# Minibinder design against interleukin-1

Target, interleukin-1 from Artiodactyla: MAHPMLQKYPSYHHIRDSWQMVWVVKGNSLIAVPSSNNVEPVILSLIACRDMEFHEEGKGTPHYMGIKDKNLCLYCTEIQGYPTLQLKEEDIMNLYSKPRGEKHFLFHRSDEGSTVVFQSVSYPGWFIATSSEAGQPVTLTKERGTAKSTNYYLEGGL

Starting minibinder: MTEQEEKDVRKMLEALEELIFEYKRKGKRGSVDYRYLLHAYNHFMDIEIEDADFDPGLPEFEGITEEEKEDVKRMQKEVLRKYRKKLQ

The predicted pose of the binder on its target:
């Protein structure tokens, strides 16, 4: 029997920032919190976009980013003039399977040393970011610096 | 798909990637050639073992001129030429 031999499946990762915080879903938001026995961190689903329109030399490979087992994907949109990170109800494999990429769901994934950085495809220069203050939302920032971290450790990958 | 067929499809995808990036660098995202390259890439991403057809055809280029059809045919030949070089 024929099988789609080139379909890929997401890789699954625990994610931590430079403050050693993990991510949890709270309501409609991702929140960065300290790891503890009482915290069940999200498992991030990652899959590279198959639409070569969004692949750019010198930038990280565009990826869809989801939350395993929750049917939620990370999404960028403009609210009151500012690029804003949201969670949208969506199956990551539905996004991946389309021949045309869904631009607002895409992030360039780049390596910086042992960490990864995620830049919005729809909003160039805006990066996924976390605050040093515990319990704050995961956001987008255009200013990479000491106030917020844009570098993440991915653990796993199966 | 056999291990060899999978390698062959990967080489076709590599050839297509090279041409796609060449067209991006040349500023030709608006060309029918570029549209064909994206179409072909998606074709080979979906190919099944029993349907290992290495000719993606011209199924979705309605409203293009005869000159543009010839441009796409020329690009089909260029894709196959690059692919065959990768088999060597």
């Amino acid at each position: 029997m024929a099988h789609p031999m080139l379909q890929k499946y997401p890789s699954y990762h625990h994610i931590r920032d430079s403050w050693q915080m993990v991510w949890v879903v709270k309501g409609n938001s991702l929140i960065a919190v300290p790891s503890s026995n009482n915290v069940e961190p999200v498992i991030l689903s990652l899959i590279a976009c198959r639409d070569m329109e969004f692949h750019e030399e010198g930038k990280g490979t565009p990826h869809y980013m989801g939350i395993k087992d929750k049917n939620l994907c990370l999404y960028c949109t403009e609210i009151q003039g500012y690029p804003t990170l949201q969670l949208k109800e969506e199956d990551i494999m539905n996004l991946y399977s389309k021949p045309r990429g869904e631009k607002h769901f895409l992030f360039h994934r780049s390596d910086e040393g042992s960490t990864v950085v995620f830049q919005s495809v729809s909003y160039p220069g805006w990066f996924i970011a976390t605050s040093s203050e515990a319990g704050q939302p995961v956001t987008l920032t255009k200013e990479r610096g000491t106030a917020k971290s844009t570098n993440y450790y991915l653990e796993g990958g199966l | 798909m056999t291990e060899q067929e999978e390698k062959d499809v990967r080489k076709m995808l590599e050839a297509l990637e090279e041409l796609i990036f060449e067209y991006k660098r040349k500023g030709k995202r608006g060309s029918v050639d570029y549209r064909y390259l994206l179409h072909a890439y998606n074709h080979f991403m979906d190919i099944e073992i029993e349907d290992a057809d290495f000719d993606p055809g011209l199924p979705e280029f309605e409203g293009i001129t005869e000159e543009e059809k010839e441009d796409v045919k020329r690009m089909q030949k260029e894709v196959l030429r690059k692919y065959r070089k990768k088999l060597q």

All structures and binding effects described here are computational predictions, and none comes from an experiment.

## Near target R50 and M52

The first mutant is N42Q, with the starting design as the reference. Binder N42, on helix 2, hydrogen-bonds through its backbone to target R50 and also bonds to the backbone of target P99. Applied to the reference, N42Q is predicted to disfavor binding, and it is dropped. Glutamine keeps the bond to P99 and lies against both target residues, but the bond to R50 is gone. The longer amide may fit this spot less well.

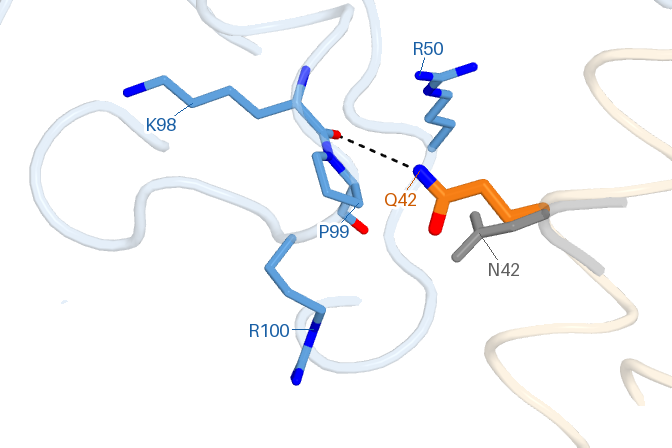
Binder substitution N42Q, with the old side chain in gray, the new one in orange, and target R50, K98, P99 and R100 in blue. Each close-up shows one of several predicted models, with close polar atoms joined by dashes; the text follows the consensus of the predictions, so the two can differ.

E17A shortens a helix 1 glutamate that rests against target M52. The binder bearing E17A is predicted to fall far short of the reference, so E17 stays. The mutant cannot be placed on the target with confidence. Alanine probably lacks the reach to cover M52, though there are no reliable contacts to confirm this.

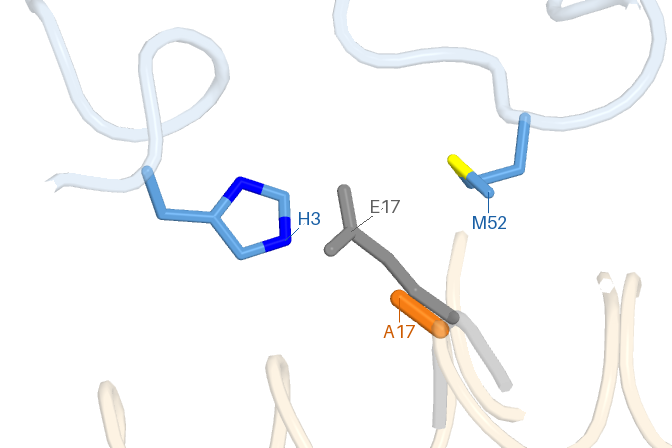
Binder substitution E17A beside target H3 and M52.

## Facing the target's N-terminal segment

E48Y replaces a helix 2 glutamate that only grazes target A2, H3 and P4. The variant is predicted to be strongly affinity-enhancing and becomes the reference. Y48 packs against target L6 and K8, hydrogen-bonds to the L6 backbone, and bonds to K8 through its own backbone. The binder shifts, bringing its R10 onto target L6 and its I49 onto target R50 and Y96, while its K24 stops packing against target E53. The aromatic ring likely anchors a stretch of target that glutamate left almost unused.

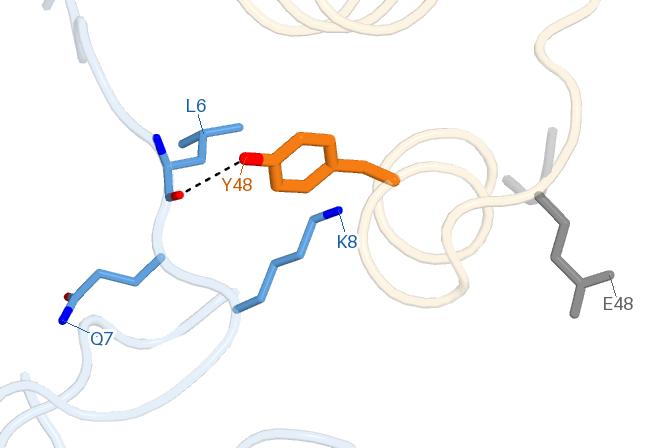
Binder substitution E48Y with target L6, Q7 and K8, the old binder overlaid on the new pose.

E14M changes a helix 1 glutamate that has no lasting contact with the target. Added to the E48Y reference, it favors binding in the prediction and is carried forward. M14 settles against target H3 and L6. Binder N42 loses contacts with target R50 and P99, and binder D51 loses a salt bridge to target K8. The benefit could come from the new nonpolar packing, from removing a charge near target L6, or from both.

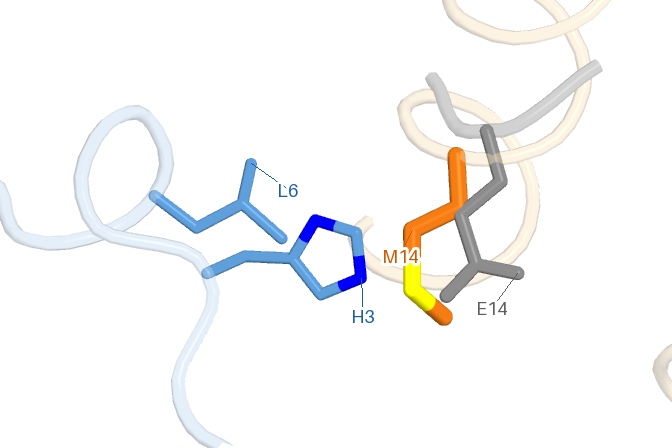
Binder substitution E14M beside target H3 and L6.

## Along the two binder helices

D8N, made on the E14M+E48Y reference, neutralizes a helix 1 aspartate with no stable target partner. The binder bearing it is predicted to underperform the reference by a wide margin and is discarded. N8 finds no partner either, yet the pose moves: binder R10 leaves target L6, and binder N42 regains its backbone bond to target R50. Contacts at position 8 do not explain the loss.

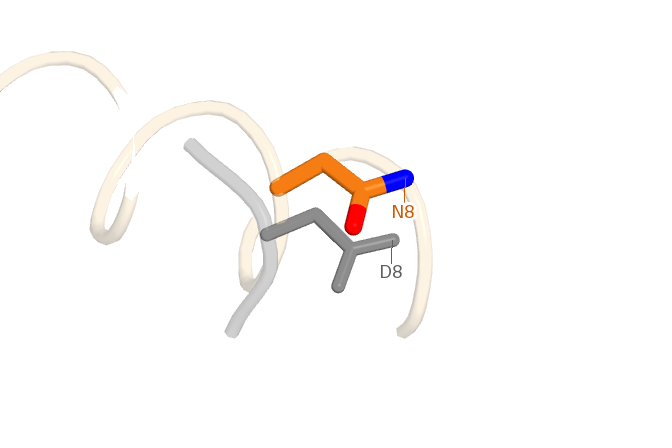
Binder substitution D8N, with no target residue near enough to be drawn.

N42Q comes up again, now in a background where binder N42 only brushes target R50 and P99. The variant is computed to be strongly affinity-lowering, and asparagine is retained. Q42 leans on target P99, and binder K24 and L38 gain contacts with target E53 and M52, respectively. However, binder L13 and M14 come off target L6, and binder Y34 stops packing against target E53. The extra length seems to be accommodated at the expense of packing elsewhere.

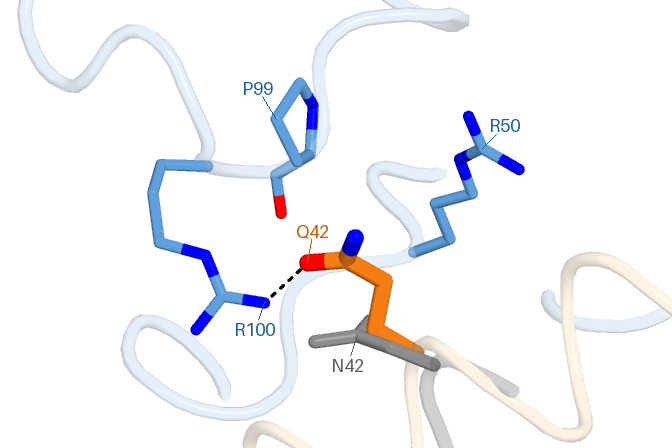
Binder substitution N42Q near target R50, P99 and R100.

R10I puts a branched hydrophobic residue in place of the helix 1 arginine that lies against target L6. Applied to the reference, it is predicted to disfavor binding heavily and is not kept. No dependable bound arrangement emerges. Although isoleucine looks like a natural partner for leucine, it may lack the reach and flexibility of arginine, whose long stem can pack while its tip stays in water.

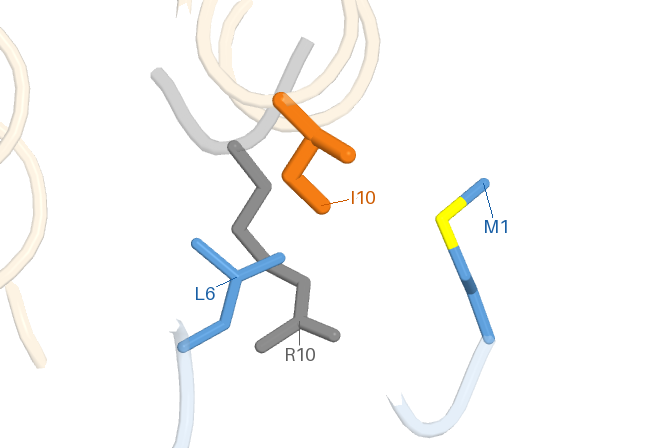
Binder substitution R10I with target M1 and L6.

E17A is repeated on the present reference, where binder E17 hydrogen-bonds to target H3 and touches target M5 and M52. The mutant is predicted to perform far below the reference and is rejected. Its placement is again uncertain. E17 spans the target's N-terminal segment and the M52 patch, a link that a methyl group presumably cannot supply.

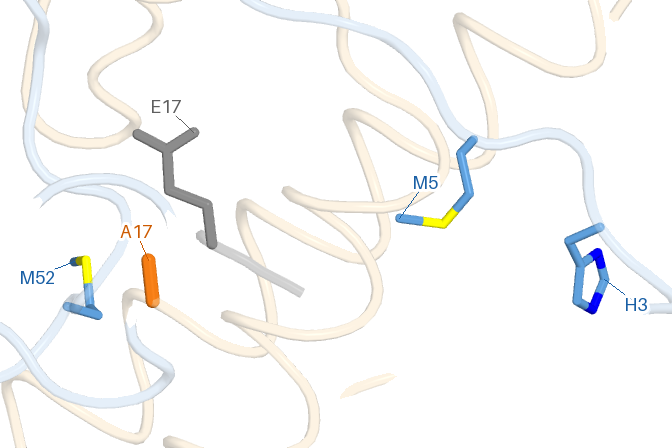
Binder substitution E17A among target H3, M5 and M52.

I49Y enlarges the helix 2 isoleucine that sits against target R50 and Y96. This variant is modelled as sharply affinity-lowering, so I49 remains. The prediction offers no trustworthy pose from which to read new contacts. One plausible explanation is that the ring is too bulky for the space isoleucine fills.

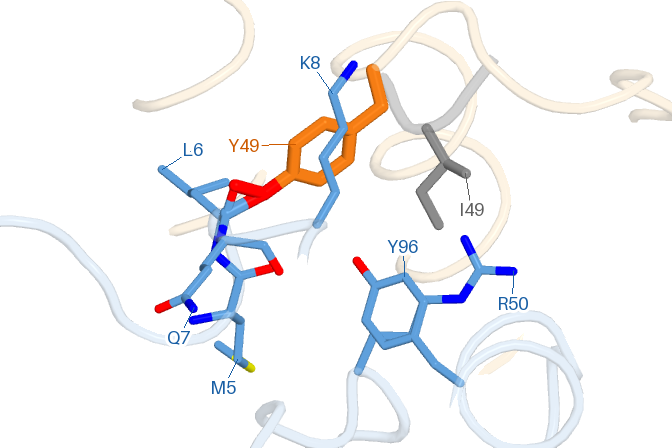
Binder substitution I49Y with target M5, L6, Q7, K8, R50 and Y96.

## Around target L6, K8 and Y96

R10E reverses the charge of the binder arginine that contacts target L6. Applied to the reference, it is predicted to be roughly binding-neutral, and the reference is unchanged. E10 still touches L6. Binder E6 gains a salt bridge to target K8, while binder Y48 loses both its hydrogen bonds, changes that may offset each other. Taken with R10I, this suggests that position 10 needs a flexible polar side chain more than a particular charge.

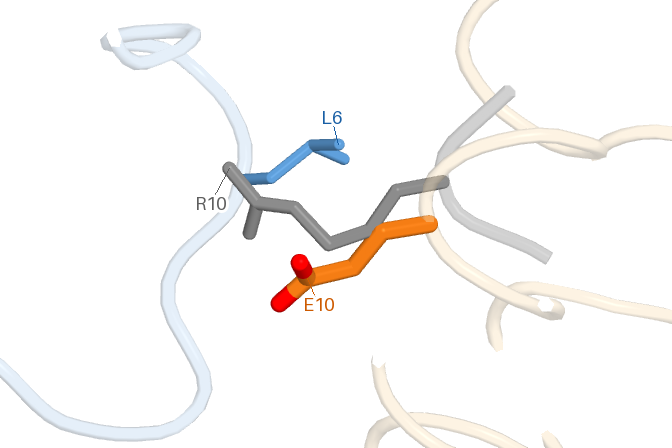
Binder substitution R10E beside target L6.

Y48R exchanges the binder tyrosine that packs against and hydrogen-bonds to target L6 and K8. The binder bearing Y48R is predicted to do much worse than the reference and is set aside. R48 makes the same kinds of contact, so these alone do not account for the result. Elsewhere, binder N42 gains bonds to target R50, but binder M14, Y34 and I49 lose packing with target L6, E53 and R50, respectively. A rigid, neutral ring may seat the binder better than a flexible cation next to target K8.

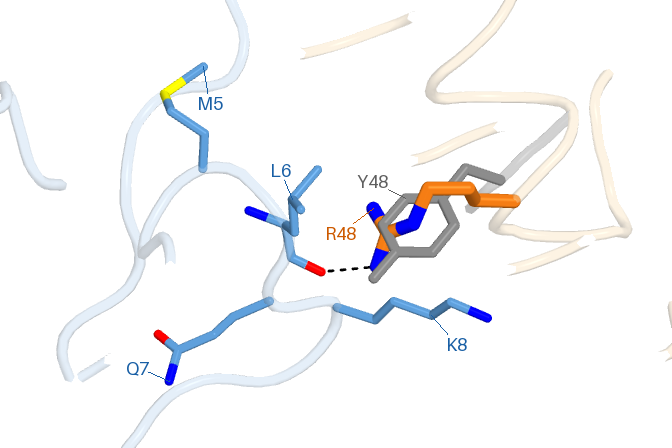
Binder substitution Y48R alongside target M5, L6, Q7 and K8.

M14W places a large aromatic group where the binder's methionine meets target H3 and L6. The variant is predicted to be approximately affinity-preserving, and M14 stays in the reference. W14 holds no persistent contact with the target. Since losing the methionine packing costs so little, the earlier gain from E14M may owe more to the removal of glutamate.

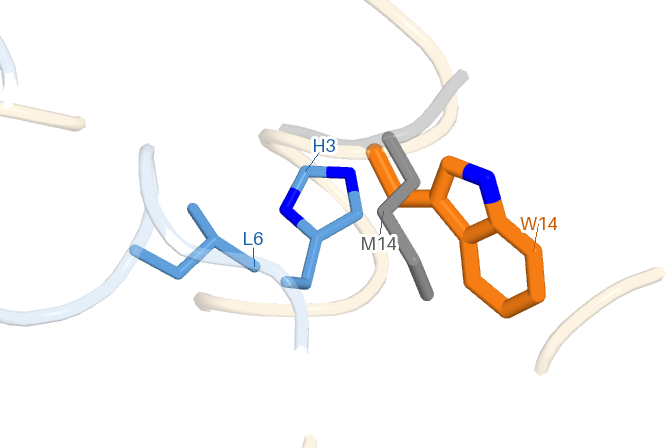
Binder substitution M14W near target H3 and L6.

I49D introduces a charge at the binder isoleucine resting on target R50 and Y96. In the prediction it strongly disfavors binding relative to the reference, and it is not adopted. D49 forms a salt bridge with target R50, hydrogen-bonds to target Y96 and touches target K8. Meanwhile, binder Y48 loses its bond to target L6 and its packing against K8, and binder M14 leaves L6. The new polar pairs probably cannot repay the cost of stripping water from a carboxylate and disturbing its neighbor.

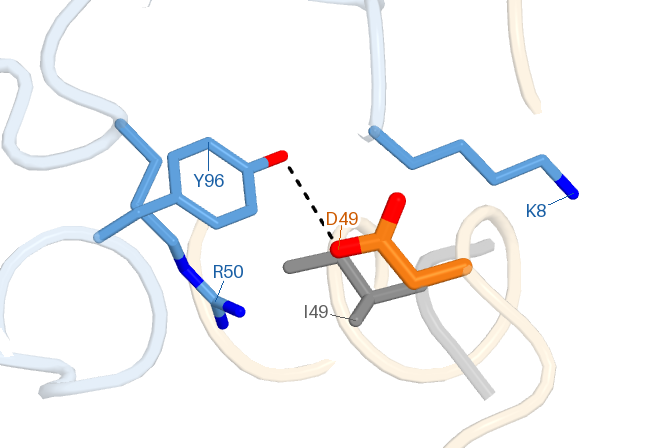
Binder substitution I49D with target K8, R50 and Y96.

Y48D swaps the binder ring lying across target L6 and K8 for a short acid. The mutant is expected to bind far more weakly than the reference, so tyrosine is kept. D48 has no consistent partner, and the binder repositions, with its R10 and L13 leaving target L6 and its M14 leaving target H3. Glutamate, arginine and aspartate all fare worse than tyrosine here, which points to a preference for a large, uncharged side chain.

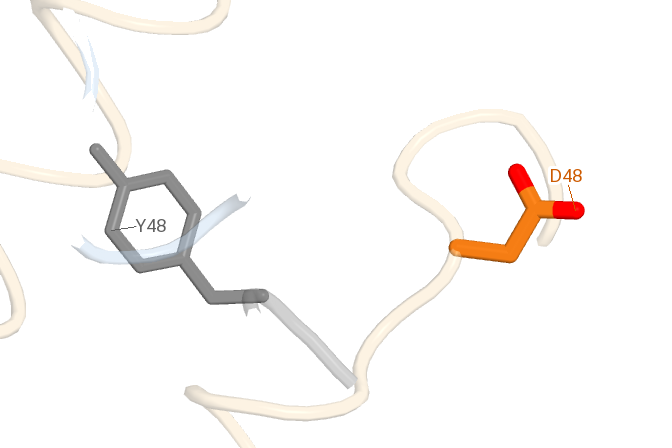
Binder substitution Y48D, with the old binder overlaid on the new pose and no target residue close enough to be drawn.

## At target E53

Y34I replaces a helix 2 tyrosine that both packs against and hydrogen-bonds to target E53. The variant is predicted to lower affinity greatly and is not carried forward. I34 makes no sustained target contact. Despite some gains elsewhere, binder R29 loses its salt bridge to target E56, and binder L13 and M14 lose target L6. Isoleucine likely fails because it has neither the length nor the hydroxyl to engage E53.

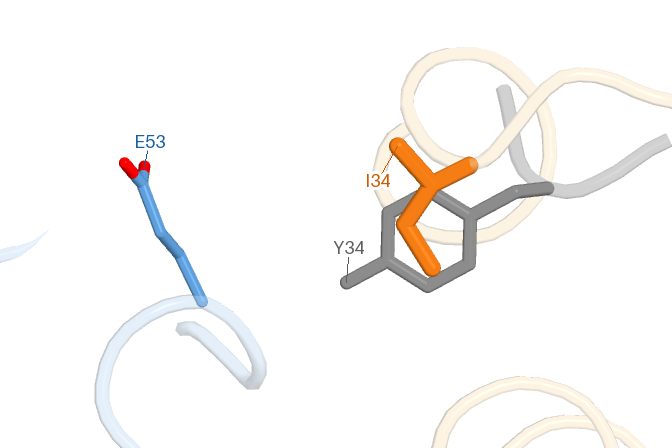
Binder substitution Y34I beside target E53.

## The whole interface

The best design overall is E14M+E48Y, which has a confidently modelled interface and is predicted to bind far better than the starting design.

Final minibinder: MTEQEEKDVRKMLMALEELIFEYKRKGKRGSVDYRYLLHAYNHFMDIYIEDADFDPGLPEFEGITEEEKEDVKRMQKEVLRKYRKKLQ

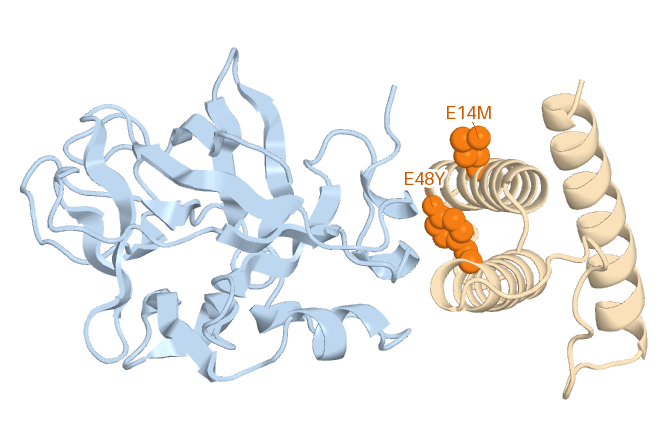
The final complex, with the target in pale blue, the binder in pale orange, and the substituted binder side chains M14 and Y48 as orange spheres.

The predictions favor a binder that covers both the target's N-terminal segment, from H3 to K8, and its stretch from R50 to E57. On the first patch, they favor tyrosine at binder position 48, an uncharged methionine or tryptophan at 14, and a flexible polar residue of either charge at 10. Binder E17 joins the two patches.

On the second patch, they favor a compact hydrophobic residue at binder position 49, tyrosine at 34, and asparagine over glutamine at 42. Binder I20, F21 and Y41 surround target M52, binder K24 bonds to the nearby target backbone, and binder R25, R29 and D46 pair with target E57, E56 and R50, respectively, although no mutant tests these positions.

The predictions argue against a charge at binder position 48, an acid or a bulky ring at 49, isoleucine at 10 or 34, and trimming E17 to alanine. They also favor keeping binder D8, even though it has no stable contact with the target.